# Mutations in a minibinder against a molybdopterin-dependent oxidoreductase-like protein

A lone tyrosine stands near the end of a leucine-rich N-terminal helix in the target, a molybdopterin-dependent oxidoreductase-like protein from Bacteroidota. That helix and nearby loops form the site for a three-helix, 86-residue minibinder.

Target sequence: MKKIGTLLAALLLTTSIYAQQAFKLKVSGEVGTPLELSLQDLTKLPRKNAALTDRDGKVHQYTGVPVYAILQKAGVTLGGELRGANLSKYLLVKCADGYEVLLSLAEIDNGFTDREVILADTIEQQPLEATKGPLRLIVPGEKKPARSCFQVIEMVVGYGKE

Starting design: DSLPEALIKQVKEYFIEDLGFSEEEAEKLIKEFLEEFKKYIKKLKEKSGGSISESTVVYYFLQFLYNFVLKAEKLKLKKENEENDQ

Structure prediction before any mutation:
Amino acid sequence: MKKIGTLLAALLLTTSIYAQQAFKLKVSGEVGTPLELSLQDLTKLPRKNAALTDRDGKVHQYTGVPVYAILQKAGVTLGGELRGANLSKYLLVKCADGYEVLLSLAEIDNGFTDREVILADTIEQQPLEATKGPLRLIVPGEKKPARSCFQVIEMVVGYGKE
Amino acid sequence: DSLPEALIKQVKEYFIEDLGFSEEEAEKLIKEFLEEFKKYIKKLKEKSGGSISESTVVYYFLQFLYNFVLKAEKLKLKKENEENDQ
Repeated sequence: MKKIGTLLAALLLTTSIYAQQAFKLKVSGEVGTPLELSLQDLTKLPRKNAALTDRDGKVHQYTGVPVYAILQKAGVTLGGELRGANLSKYLLVKCADGYEVLLSLAEIDNGFTDREVILADTIEQQPLEATKGPLRLIVPGEKKPARSCFQVIEMVVGYGKE
Repeated sequence: DSLPEALIKQVKEYFIEDLGFSEEEAEKLIKEFLEEFKKYIKKLKEKSGGSISESTVVYYFLQFLYNFVLKAEKLKLKKENEENDQ
């Protein structure tokens, strides 16, 4: 029925629009500009693919925003500025369920690595499941996907210290 | 009304008027959805030490509601197909 399809489409569209604005990714710490990015804000950044071998042994293709691009937007010391004391800087990635993982800035910087570390919103051209998304960190090329954590809500830049 | 309350009202109306659920069926399904969602969020807050923002909770509510509506529509289509086969 045309009336039924229109009401369903309007309901799903309304829910999707509000979800695009409700979620916020926080970027903070040793940054030039702290960020609170909605999913809509993330659509304005470049997209890249990354393959990950998941715990089931299967390789899945993920798509999302390079972490490098997000950190550039935040004014983080990358590229030519990632040298000397700045090499001791790290990224602490925080997830909705309290899980946390750590990367050095060099692991994300395309001047140091060919790996494409991304915050993915898509697996095999489909949205992530709600309990795994909206954003998953994809750290390709590791024997275990333990640093490719689900439901990322915050990224904090800090210094290595004793 | 808050956005979640407004959407729940629209979903209930959709279930009754367009999918043909009775009011009791629609209320039961929605109650079960809300209980499942509350359990999920409570578990996340316990694991994270309560650090989840209100906007993040709203995001997950909207995603769970989206999936709930799709499930209910698929269930209704499946029943209609089974009735046609009989």

All structures and binding outcomes here are computed, not measured. Each mutant is built on, and compared with, the best design so far, called the incumbent.

## N67E

Binder N67, in helix 3, grazes target A130. The N67E mutant is predicted to perform better than the starting design and becomes the incumbent. Glutamate forms a hydrogen bond to the backbone of target A130. Its extra reach may help in this background, although contacts also shift elsewhere.

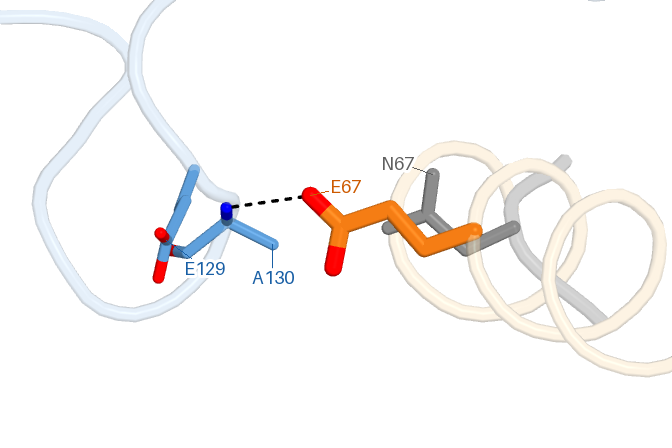
N67E beside target E129 and A130, with the old side chain gray, the new one orange and target residues blue. Each close-up shows one of several predicted models, with close polar atoms joined by dashes; a bond that most other predictions lack is treated as absent in the text.

## Y40L+Q63F

Binder Y40, in helix 2, rests against target T131 and hydrogen-bonds to target Q151, while Q63, in helix 3, brushes target A130. The prediction is a severe impairment, and the pair is discarded. No reliable pose emerges. A lost hydrogen bond or crowding by phenylalanine could be responsible.

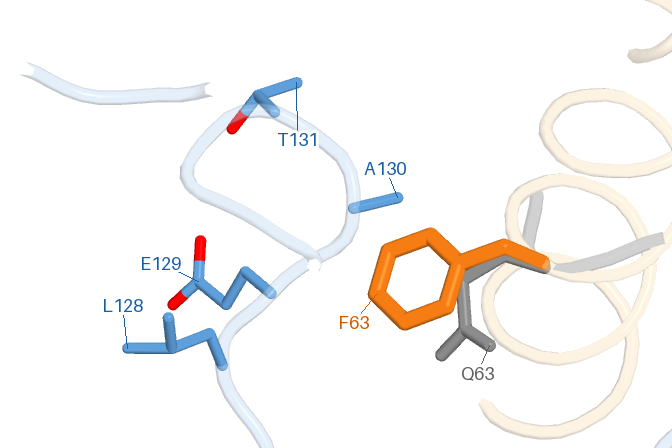
Q63F, overlaid on the earlier design's pose, near target L128, E129, A130 and T131.

## Y60L

Binder Y60, in helix 3, lies against target P134 and Q151 and hydrogen-bonds to Q151 and the G133 backbone. Introduced into the incumbent, Y60L produces a large loss in predicted binding and is rejected. Leucine only skims target A130 and Q151, suggesting that this spot needs the reach and hydroxyl of tyrosine.

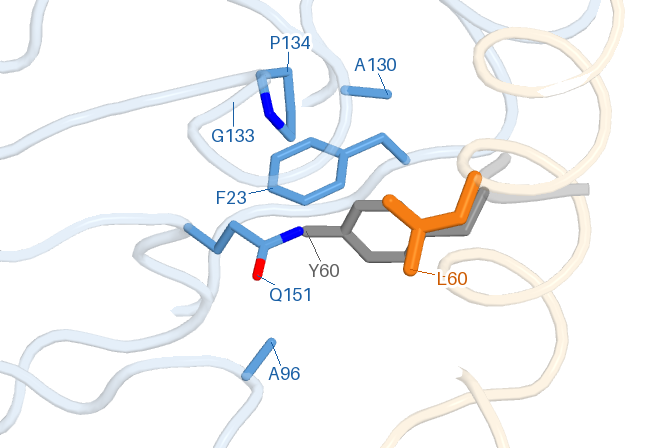
Y60L among target A130, G133, P134 and Q151.

## T56V

Binder T56, in helix 3, contacts target F23. T56V likely disfavors complex formation in the model and is not kept. Valine meets target I153 instead, and binder S55 and Y59 lose contacts with target A22. A side chain this short may be unable to engage I153 without giving up F23.

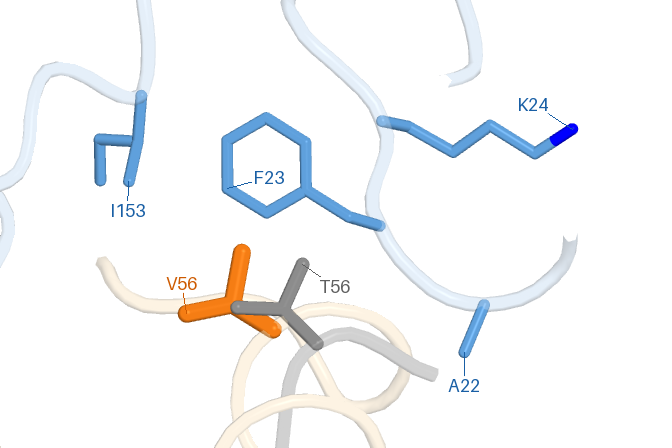
T56V with target A22, F23, K24 and I153.

## K47D+S55A

Binder K47, in helix 2, lies against target D97, and S55, in helix 3, hydrogen-bonds to the target A22 backbone. The pair is predicted to weaken binding greatly, so the incumbent stays. The mutant cannot be placed with confidence. Aspartate may repel target D97, and alanine lacks serine's hydroxyl, but these effects cannot be separated.

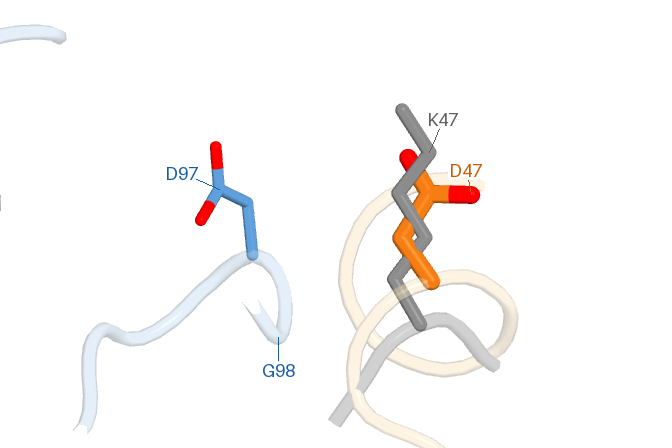
K47D near target D97 and G98.

## A26V+F64L

Binder A26, in helix 2, has no lasting target contact, whereas F64, in helix 3, covers target A130 and T131. The mutant is modelled as on par with the incumbent and is set aside. V26 stays off the interface, and L64 retains only target A130, so the aromatic ring appears dispensable.

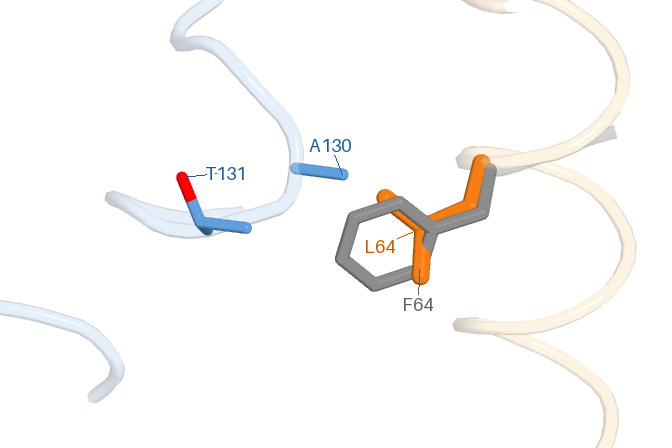
F64L beside target A130 and T131.

## Y14V+D18E

In binder helix 1, Y14 touches target L8, and D18 has no persistent partner on the target. The computed verdict is a probable improvement, and both mutations are carried forward. V14 nestles against target L7, L8 and L11. E18 contacts target G5 and L7 and hydrogen-bonds to the backbone of T6, L7 and L8. The longer carboxylate plausibly caps exposed amides at the start of the target helix while valine suits its leucines, though neither mutation is tested alone.

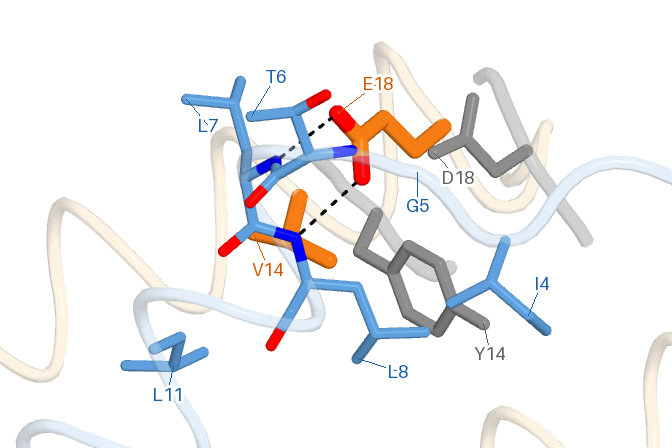
Y14V+D18E with target G5, T6, L7, L8 and L11.

## V11A+S48R

Binder V11, in helix 1, contacts target L11, and S48, in helix 2, contacts target D97. Together the mutations produce no net change in predicted binding and are not adopted. Alanine nearly loses target L11, while arginine reaches target G98 and Y99. The changes may cancel, or both may be unimportant.

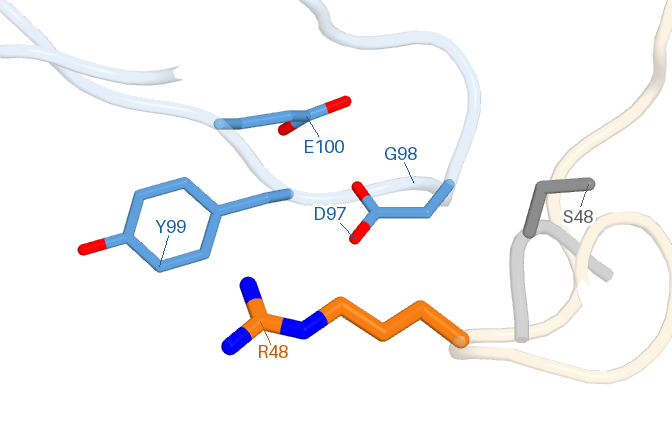
S48R near target D97, G98 and Y99, with the old binder overlaid on the new pose.

## L3Y+Y59W

Binder L3, in helix 1, leans on target Y18, and Y59, in helix 3, sits among target A19, F23 and P134. The pair is expected to strongly disfavor complex formation and is dropped. The pose shifts: Y3 leaves the interface, and W59 trades target F23 for T15 and G133. Either larger side chain could be upsetting the fit.

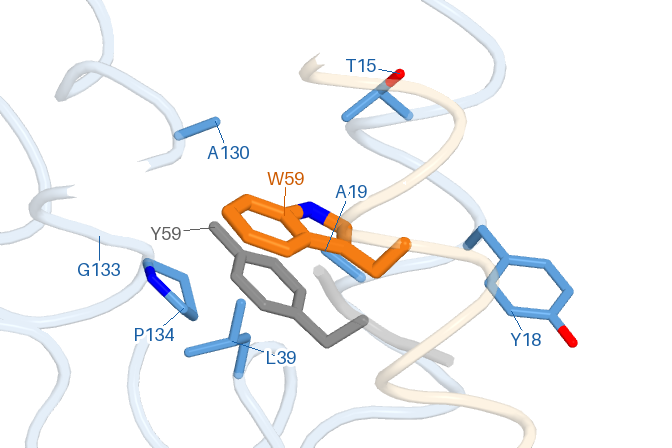
Y59W among target T15, A19, G133 and P134.

## L44N+E67I

Binder L44, in helix 2, abuts target A96 and D97, while E67 touches target A130 and bonds to its backbone. Binding is predicted to weaken sharply, and the incumbent stands. N44 keeps the same neighbors, but I67 scarcely reaches target A130. Burying a polar amide in place of leucine may be costly, though the mutations are not separated.

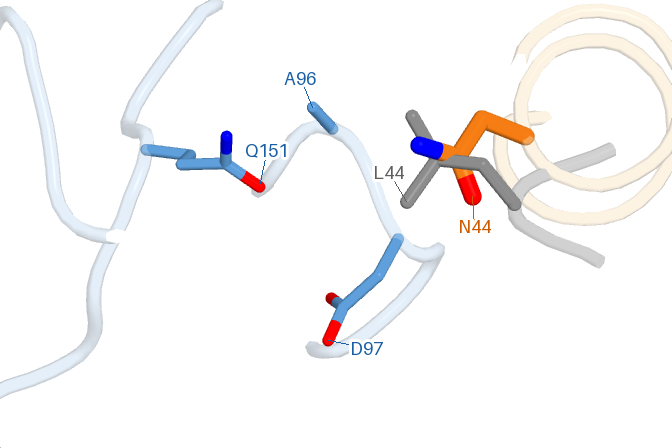
L44N with target A96, D97 and Q151.

## E67F+L70A

In binder helix 3, E67 bonds to the target A130 backbone and L70 contacts target L12. This mutant is computed to perform worse than the incumbent and is rejected. F67 touches target A130 without a hydrogen bond, and A70 hardly meets target L12. Either loss, or the bulk of the ring, might contribute.

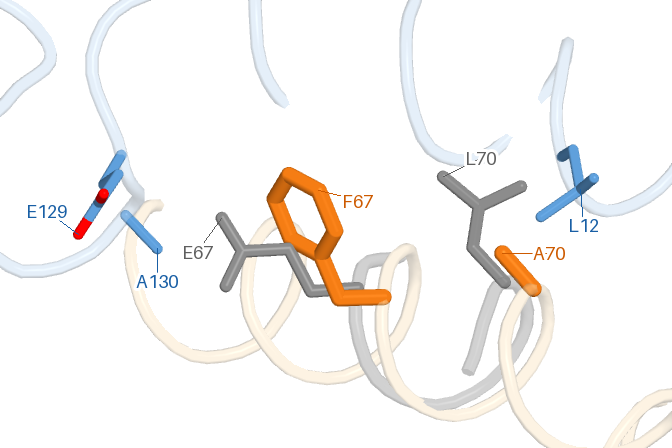
E67F+L70A with target L12, E129 and A130.

## L7Q+T56I

Binder L7, in helix 1, lightly touches target L11, T15 and Y18, and binder T56 now only grazes target I153. The prediction is a probable improvement, making this mutant the incumbent. Q7 hydrogen-bonds to target T15 and lies against Y18. I56 spans target F23 and I153, which the shorter valine does not. Both look useful, but their shares are unknown.

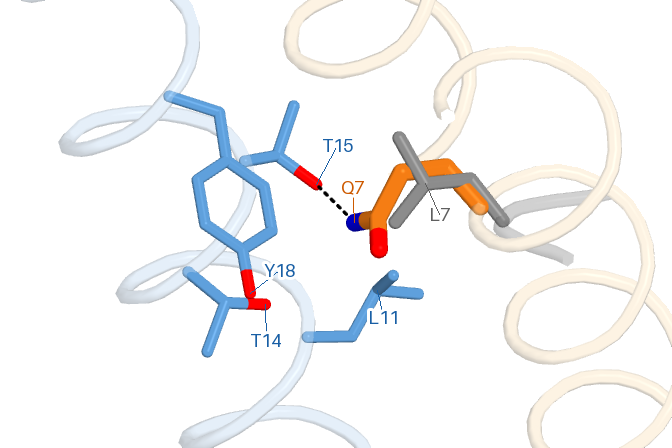
L7Q beside target L11, T14, T15 and Y18.

## E67V

Binder E67 still hydrogen-bonds to the target A130 backbone. In the incumbent, E67V produces no net change in predicted binding and is not retained. Valine makes no sustained target contact. The bond thus seems dispensable by this stage, and the contacts do not fully explain the earlier benefit of glutamate.

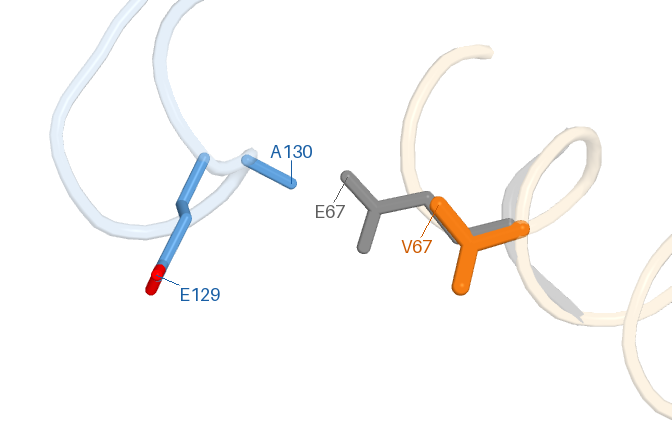
E67V near target E129 and A130.

## S55N+L70A

Binder S55 now merely brushes target A22, and binder L70 rests on target L12. The modelled pair likely leaves complex formation unaffected, and the incumbent remains. N55 hydrogen-bonds to the target A22 backbone, while A70 loses target L12. The new bond may offset the lost packing, or L70 may contribute little.

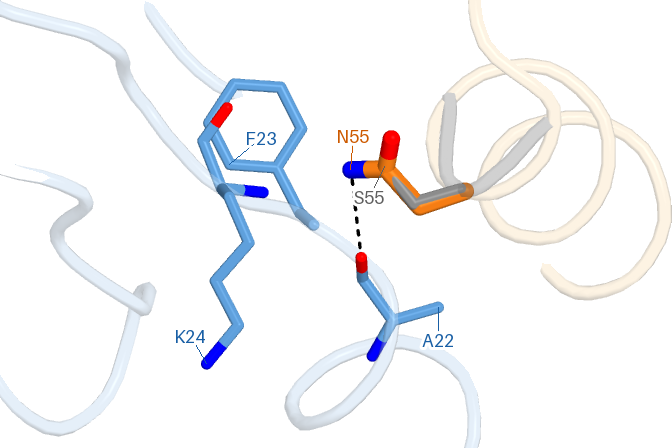
S55N with target A22, F23 and K24.

## L77I

Binder L77, late in helix 3, makes marginal contact with target K2. L77I is predicted to leave binding unchanged and is not kept. Isoleucine finds no stable target partner, consistent with a peripheral position.

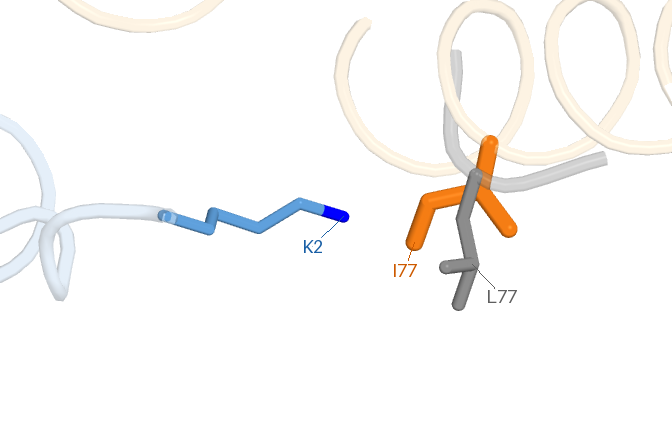
L77I near target K2.

## L7Q+Y14V+D18E+T56I+N67E

The best design carries these five mutations. It is predicted to bind far better than the starting design, with a confidently modelled interface.

Final sequence: DSLPEAQIKQVKEVFIEELGFSEEEAEKLIKEFLEEFKKYIKKLKEKSGGSISESIVVYYFLQFLYEFVLKAEKLKLKKENEENDQ

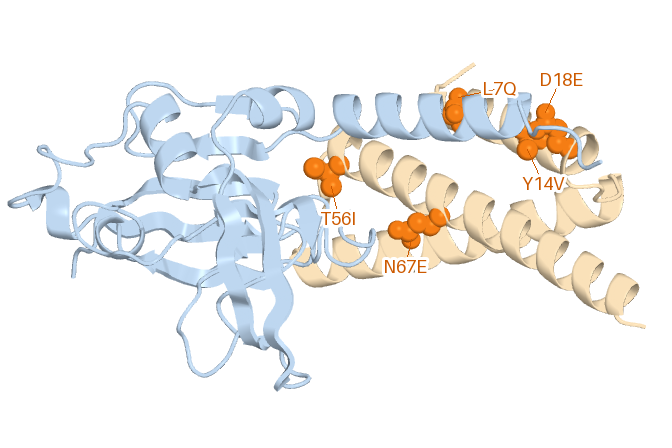
The final complex, with the target pale blue, the binder pale orange and side chains that differ from the start as orange spheres.

Along the target's N-terminal helix, the predictions favor aliphatic packing flanked by hydrogen bonds: binder V14 against the leucines, E18 at the exposed backbone and Q7 at target T15. In the center, they favor a hydrophobic residue at binder position 56 long enough to bridge target F23 and I153, and tyrosine at 60, which has the clearest single-mutation support. Paired mutations suggest also preserving binder L3, Y40, L44, K47, Q63 and Y59.

Binder positions 64 and 77 tolerate the aliphatic replacements tried, and position 67 accepts glutamate or, in the final background, valine. The predictions argue against valine at 56 and leucine at 60 and, more tentatively, against extra aromatic bulk at 3, 59 or 63, a polar residue at 44, or an acid facing target D97.